Designing a small binder for a PTS EIIB domain

The surface this binder covers is a patch of helices and loops on a PTS EIIB type-3 domain-containing protein from Bacillota. All structures and binding effects described here are computed, and none has been measured.

Target sequence: MNIYLFCSGGFSTSLLAQNMKNEFNKQGYDDIEVEAYDYGSLDDVVEDADLILLAPQIAWVKNDVNEEYPEKKVMVMEMTDFGSMNGERMVNKIKESLGI

Starting binder, 83 residues: PRMSDEDIDEMMRDAFQFAEEQAKKYPEYAEEYERLIEEGRAARSREEKLEELKEMLRLMEENAASPEEREFFRELLEVVLQQ

Folding the sequences together gives this model.
């Protein structure tokens, strides 16, 4: 399962993505990949995404992404999800949304 | 590209939730966050809401717990400043 986190071009979310991957592993999910990409790369990588996760600084693109890729599941990260930096809040939200 | 009124309202709700959690975790920030929340809830026009968002995001950037969190709130603030 591929979770792709998208952010603005000048911002890196690699630490958060790694922390989310580590948290999934801690909870017993060893087949989940969490990768961070710049939003400009979305069209290049989206085919392989099982979940599109949008960082809050680009949350307003949600409707555009839903229109272009109606078959893809899209979630928006909230400020409270980011603030922990340990990834646990976001992982738990994703589990609930995906029923895993 | 311009945020819709709905986009602004969504960001306001997200900011309120974050500010409420910060006020609980860090008593030294609580009074200022609570004031900004009250002012934000009173905002009615687009311009009032954008001004309150700017104020909250500046405080969140100033109080950020890490360089990554600080850059995150800085980028959000830049988006709001361009509206």
């Amino acid at each position: 399962m591929n979770i792709y986190l998208f952010c603005s071009g000048g911002f890196s979310t690699s630490l958060l993505a790694q922390n989310m991957k580590n948290e999934f592993n801690k909870q017993g999910y060893d087949d989940i990949e969490v990768e961070a990409y710049d939003y400009g790369s979305l069209d290049d990588v989206v085919e392989d995404a099982d979940l599109i996760l949008l960082a809050p600084q680009i949350a307003w693109v949600k409707n555009d992404v839903n229109e272009e890729y109606p078959e893809k599941k899209v979630m928006v990260m909230e400020m409270t999800d980011f603030g922990s930096m340990n990834g646990e809040r976001m992982v738990n939200k994703i589990k609930e949304s995906l029923g895993i | 590209p311009r945020m819709s009124d709905e986009d602004i309202d969504e960001m306001m709700r997200d900011a309120f939730q974050f500010a409420e959690e910060q006020a609980k975790k860090y008593p030294e920030y609580a009074e200022e966050y609570e004031r900004l929340i009250e002012e934000g809830r009173a905002a009615r026009s687009r311009e009032e809401k954008l001004e309150e968002l700017k104020e909250m995001l500046r405080l969140m950037e100033e109080n950020a717990a890490s360089p990554e969190e600080r850059e995150f709130f800085r980028e959000l603030l830049e988006v709001v400043l361009q509206q």

Each trial makes its changes in the template, the best binder so far. The first template is the starting design, which has no reliably predicted position on the target.

Trial 1 tests D14Y + S66P + E69K, in helix 1, a loop and helix 4 respectively, none with known contacts. True or false: these changes would boost predicted affinity.

Prediction: False; affinity goes down. The binder still finds no dependable pose, so contacts cannot explain the drop. The template stays.

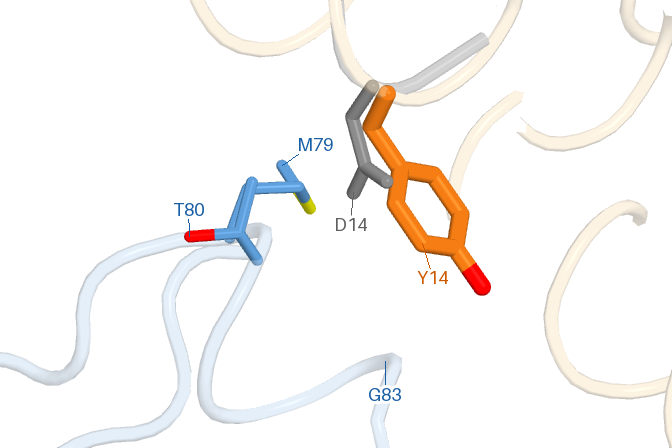
D14Y near target M79, T80 and G83, with the old binder overlaid on the new pose, the old side chain gray, the new one orange and target residues blue. These views use one predicted model apiece and draw its polar contacts as dashes; only those that persist from model to model count as bonds in the text.

Trial 2 tests F72->M in helix 4, where the phenylalanine has no reliable contacts. What verdict would you give it for modelled binding?

Prediction: Favourable; binding goes up greatly. The binder now docks, with M72 against target Q57, M79, F82 and G83. Flexible methionine probably fits this largely nonpolar spot better than a rigid ring. This becomes the template.

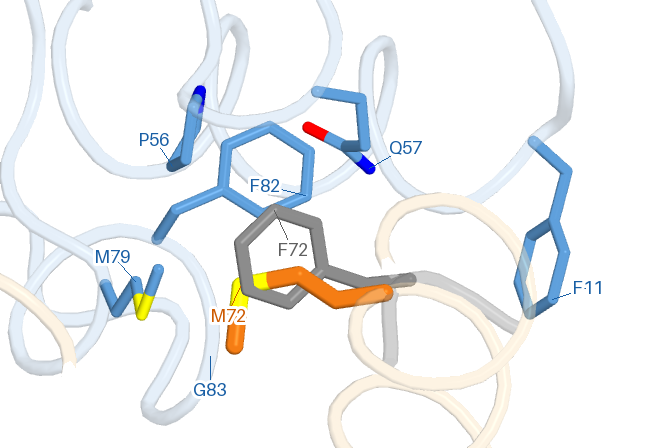
F72->M among target P56, Q57, M79, F82 and G83.

Trial 3 tests Q17->M + E68->Q + E69->K. In helix 1, Q17 hydrogen-bonds to target E78; in helix 4, E68 lies against target S12 and M85, and E69 against G83. Could this cost the binder some predicted grip?

Prediction: Yes, the grip loosens sharply. M17 lacks the hydrogen bond and Q68 leaves target S12, although K69 bonds to the target's G83 backbone. Binder M72 loses target M79 and G83, so a disturbed central fit may be responsible. The template stays.

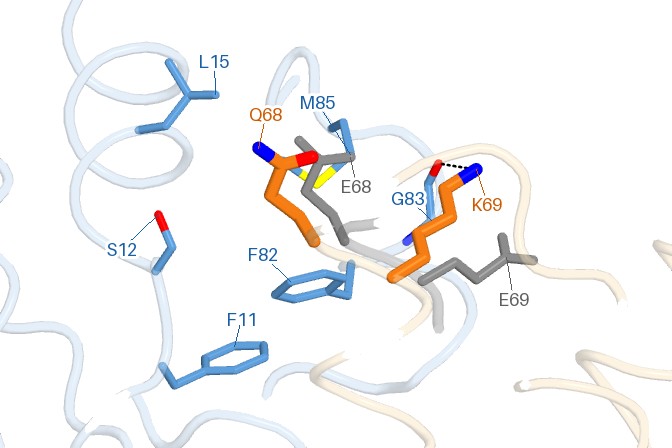
E68->Q + E69->K near target S12, F82, G83 and M85.

Trial 4 tests P1->F + E21->N + V79->T. Binder P1, in a loop, and V79, in helix 4, rest on target W60. E21, in helix 1, touches target T80 and forms a salt bridge with R89. Which direction does predicted affinity move?

Prediction: Steeply downward. F1 keeps target W60, but T79 only grazes it and N21 loses the salt bridge. Polar threonine may suit the tryptophan poorly, though no change is isolated. None is kept.

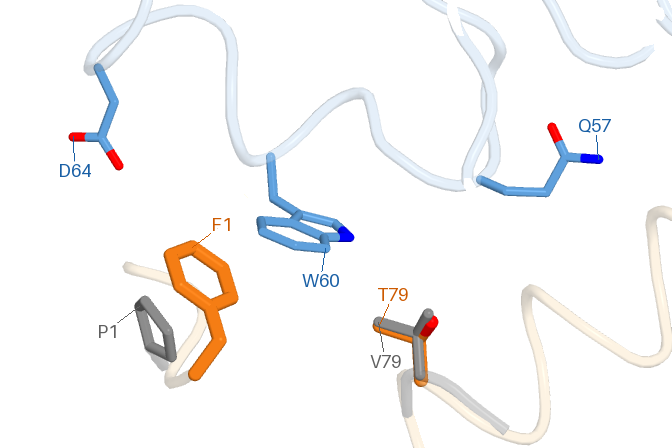
P1->F + V79->T near target Q57, W60 and D64.

Trial 5 tests S66->E + F73->V. Loop residue S66 brushes target G83, and F73, in helix 4, brushes target M79. True or false: this would boost predicted affinity.

Prediction: False; affinity falls a long way. Neither new residue holds a contact, and the binder loses Q17's hydrogen bond and E69's packing. Such light original contacts explain little; perhaps F73 supports the binder's fold. The template stays.

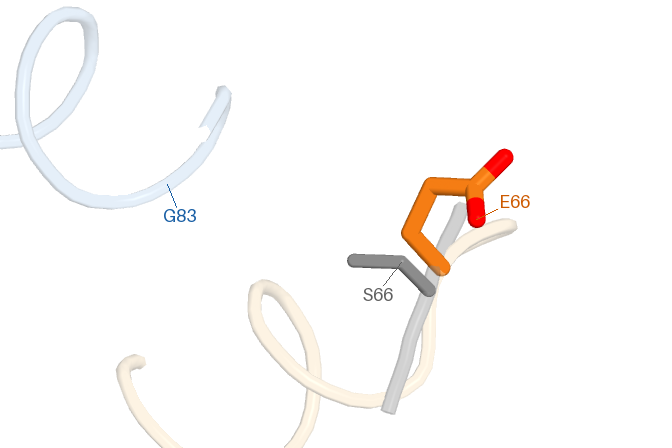
S66->E near target G83.

Trial 6 tests E69->Q + E75->D in helix 4. E69 rests on target G83, while E75 hydrogen-bonds to target S8 and Q57. What is your verdict for modelled binding?

Prediction: Unfavourable; binding goes down. Q69 hardly meets target G83, and D75 touches target Q57 but makes neither hydrogen bond. Aspartate, one carbon shorter, probably cannot reach. Both changes are dropped.

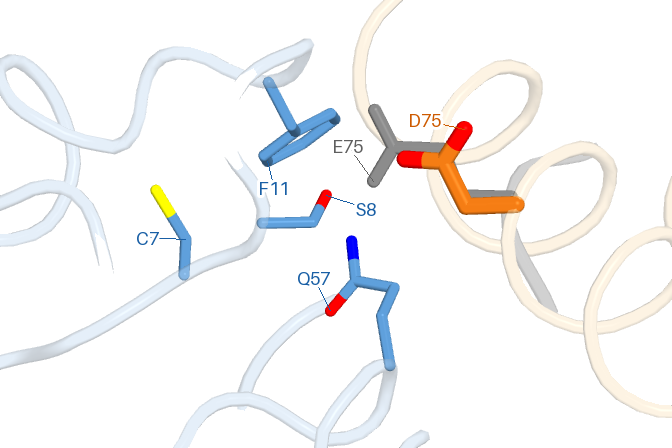
E75->D near target S8, F11 and Q57.

Trial 7 tests E75->K + V79->L, replacing the binder's hydrogen-bond partner for target S8 and Q57 and its valine against target W60. Could this cost some predicted grip?

Prediction: Yes, the grip loosens severely, and no trustworthy pose remains. Lysine cannot accept hydrogen bonds as glutamate does, and leucine may crowd the tryptophan, but either explanation is a guess. The template stays.

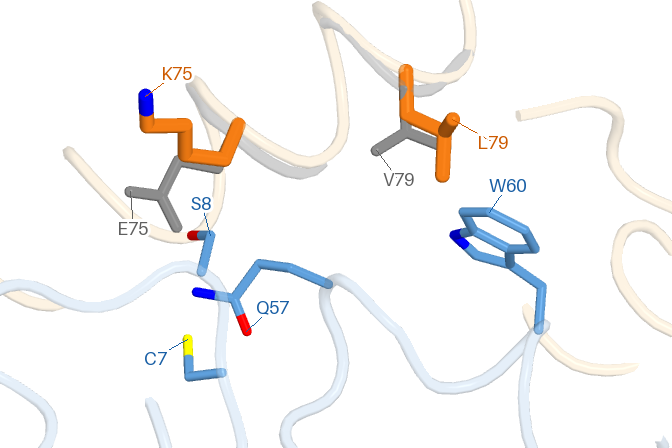
E75->K + V79->L overlaid on the template's pose, near target S8, Q57 and W60.

Trial 8 tests P1->S + F18->Y + E68->V. P1 touches target W60, F18 in helix 1 touches target M79 and T80, and E68 touches target S12 and M85. Which way does predicted affinity move?

Prediction: Upward. S1 only skims target W60, Y18 keeps both contacts, and V68 keeps target M85. Valine may suit that methionine better than a charged residue does, although credit cannot be divided. All three enter the template.

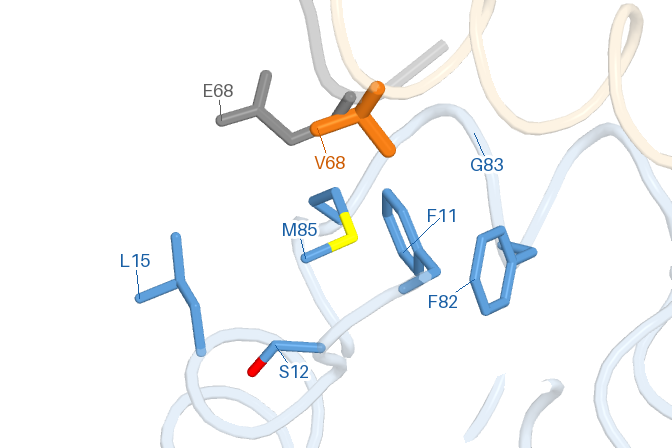
E68->V near target F11, S12 and M85.

Trial 9 tests E6->R + D14->K + E69->M. In helix 1, E6 grazes target N63, while D14 packs against target E78 and M79 and hydrogen-bonds to the latter's backbone, despite sharing E78's charge. E69 rests on target G83. True or false: this would boost predicted affinity.

Prediction: False; affinity drops heavily. R6 meets target N63, M69 keeps G83, and K14 forms a salt bridge with E78. Yet the backbone bond disappears, along with contacts from binder A15, Q17 and E21, suggesting helix 1 sits less well. The template stays.

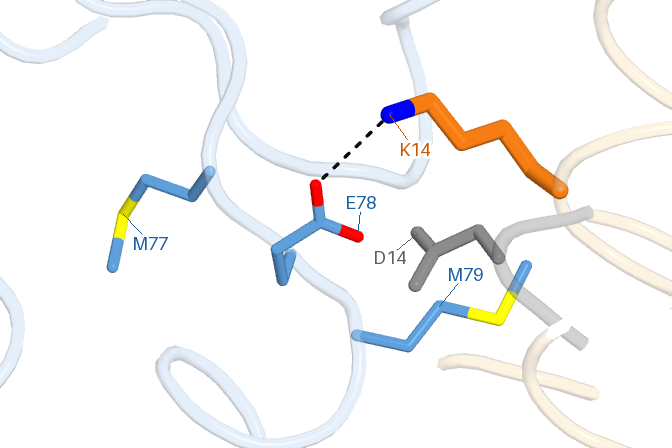
D14->K beside target M77, E78 and M79.

Trial 10 tests E10->Q in helix 1, where the glutamate forms a salt bridge with target K62. What verdict would you give it for modelled binding?

Prediction: Unfavourable; binding goes down. Q10 makes no lasting contact. Glutamine is similar in size but neutral, so the charge probably matters. The template keeps E10.

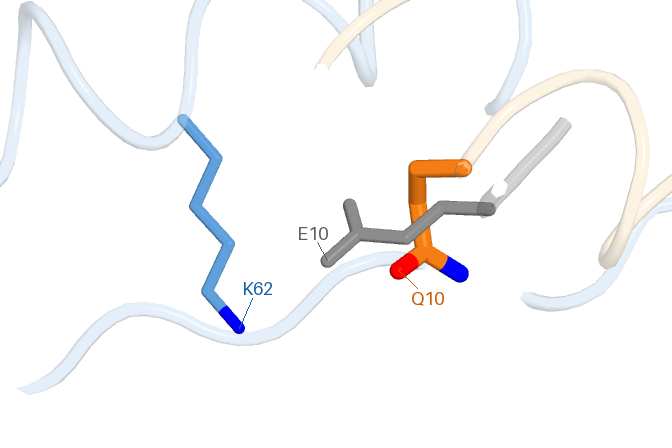
E10->Q near target K62.

Trial 11 tests E21->D, shortening the residue that touches target T80 and pairs with target R89. Could this cost some predicted grip?

Prediction: No, the grip stays about as before. D21 loses the salt bridge and scarcely reaches target T80, and binder Q17 loses its hydrogen bond. These interactions apparently contribute little. The template is unchanged.

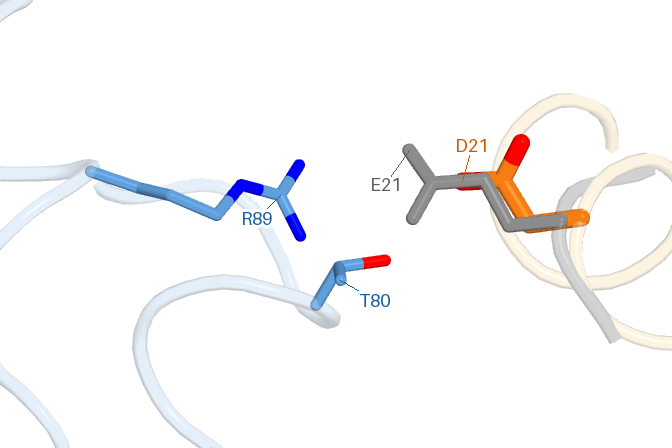
E21->D near target T80 and R89.

Trial 12 tests E69->W + M72->Y. E69 lies on target G83, and M72 against target P56, Q57, M79 and F82. Which direction does predicted affinity move?

Prediction: Far downward, with no reliable pose left. Tyrosine may recreate the poor fit of the original phenylalanine at 72, though the bulky tryptophan could also interfere. Neither is kept.

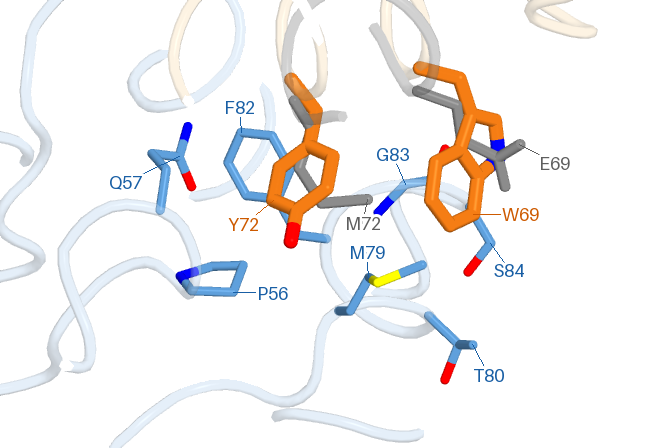
E69->W + M72->Y near target P56, Q57, M79, F82 and G83.

Trial 13 tests D14->K + Q17->H. D14 holds the target's M79 backbone, and Q17 hydrogen-bonds to target E78. True or false: this would boost predicted affinity.

Prediction: False; affinity goes down sharply. K14 touches target V76 and pairs with E78, but both hydrogen bonds vanish and binder A15 leaves target M79. Again, the new salt bridge seems unable to offset the losses. The template stays.

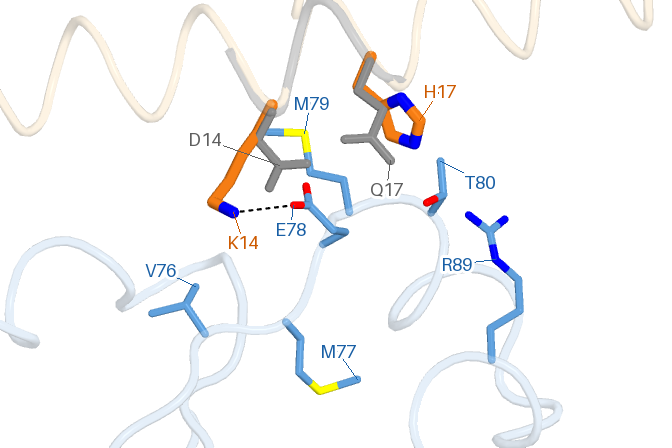
D14->K + Q17->H near target V76, E78, M79 and T80.

Trial 14 tests Q17->A + E55->K. Q17 bonds to target E78, while E55, in helix 3, has no stable target contact. What is your verdict for modelled binding?

Prediction: Neutral; binding is roughly flat. Neither new residue engages the target. Q17's bond looks dispensable, which points suspicion toward D14->K in the previous trial. The template is unchanged.

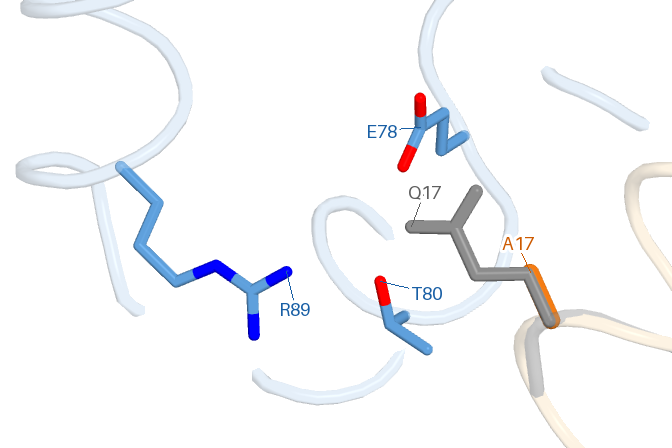
Q17->A near target E78, T80 and R89.

Trial 15 tests D14->L, replacing the aspartate that sits by the like-charged target E78 and bonds to the target's M79 backbone. Could this cost some predicted grip?

Prediction: Yes, the grip loosens. L14 packs against target V76 and M79 but cannot make the bond, and binder A15 and L76 both lose target M79. The bond probably positions the binder, outweighing the charge repulsion. D14 stays.

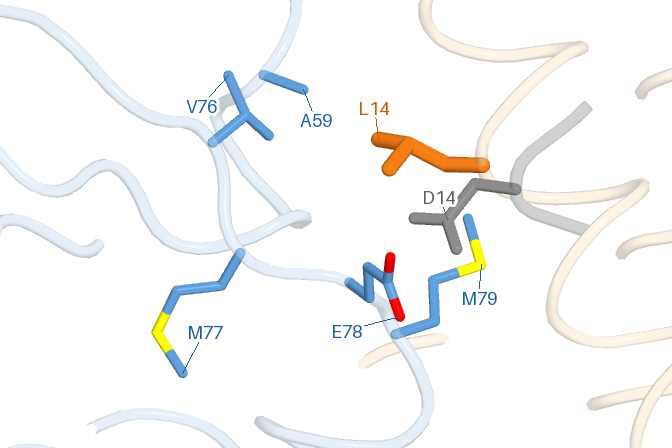
D14->L near target V76, E78 and M79.

Trial 16 tests E71->D + E75->N + L76->Y in helix 4. E71 has no steady partner, E75 bonds to target S8 and Q57, and L76 lies against target Q57 and M79. Which way does predicted affinity move?

Prediction: Steeply downward, and the pose becomes uncertain. Asparagine may be too short or tyrosine too large, but the causes cannot be separated. The template stays.

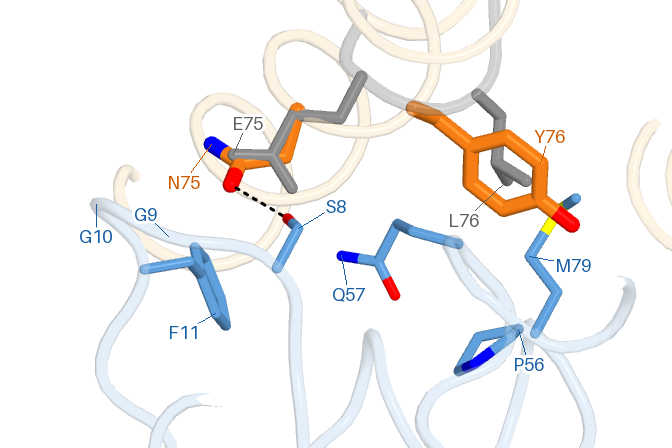
E75->N + L76->Y near target S8, P56, Q57 and M79.

Trial 17 tests L59->V + E71->Q, in helices 3 and 4, where neither old residue holds a target contact. True or false: this would boost predicted affinity.

Prediction: True, affinity goes up. Q71 settles against target F11, and binder L76 gains target P56. A neutral amide may suit the aromatic ring better than a carboxylate, though V59, still without target contacts, could help indirectly. Both enter the template.

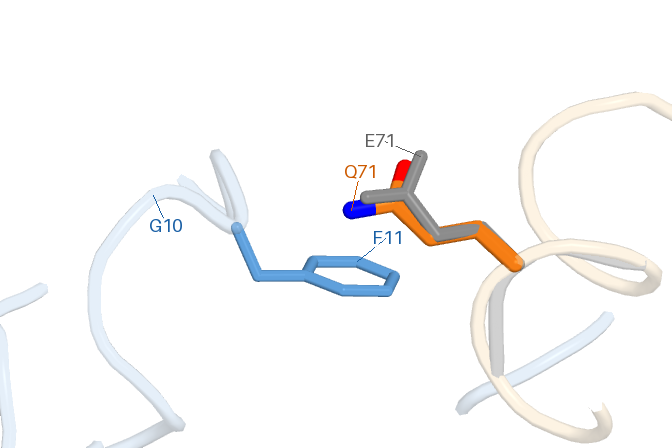
E71->Q beside target G10 and F11.

That template is the best design overall, with a confidently modelled interface and far better predicted binding than the start. It carries P1->S + F18->Y + L59->V + E68->V + E71->Q + F72->M.

Final binder: SRMSDEDIDEMMRDAFQYAEEQAKKYPEYAEEYERLIEEGRAARSREEKLEELKEMLRVMEENAASPVERQMFRELLEVVLQQ

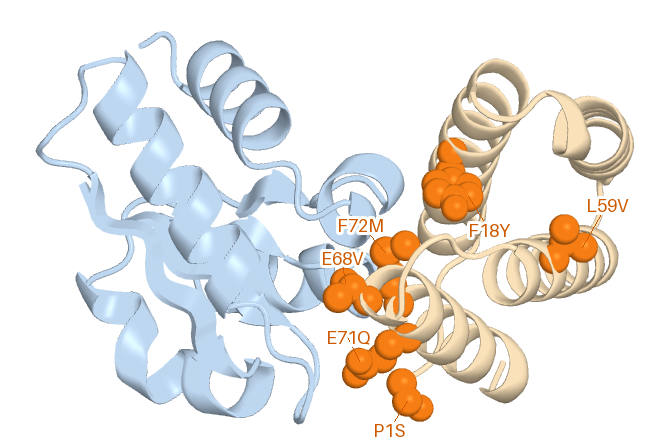
The final complex, with the target pale blue, the binder pale orange and side chains that differ from the start as orange spheres.

The predictions favor a binder that covers target M79 and its neighbours with helices 1 and 4. The clearest preferences are flexible methionine at binder position 72, aspartate at 14 for the target's M79 backbone, and a negative charge at 10 for target K62.

With less certainty, because these positions changed only in groups, they favor binder E75 reaching target Q57, moderately sized hydrophobic L76 and V79 against target M79 and W60 respectively, and uncharged V68 and Q71 beside target F11. Binder positions 17 and 21 tolerate some shortening. The predictions argue against aromatic rings at 72, and against trading D14's backbone bond for hydrophobic packing or a salt bridge.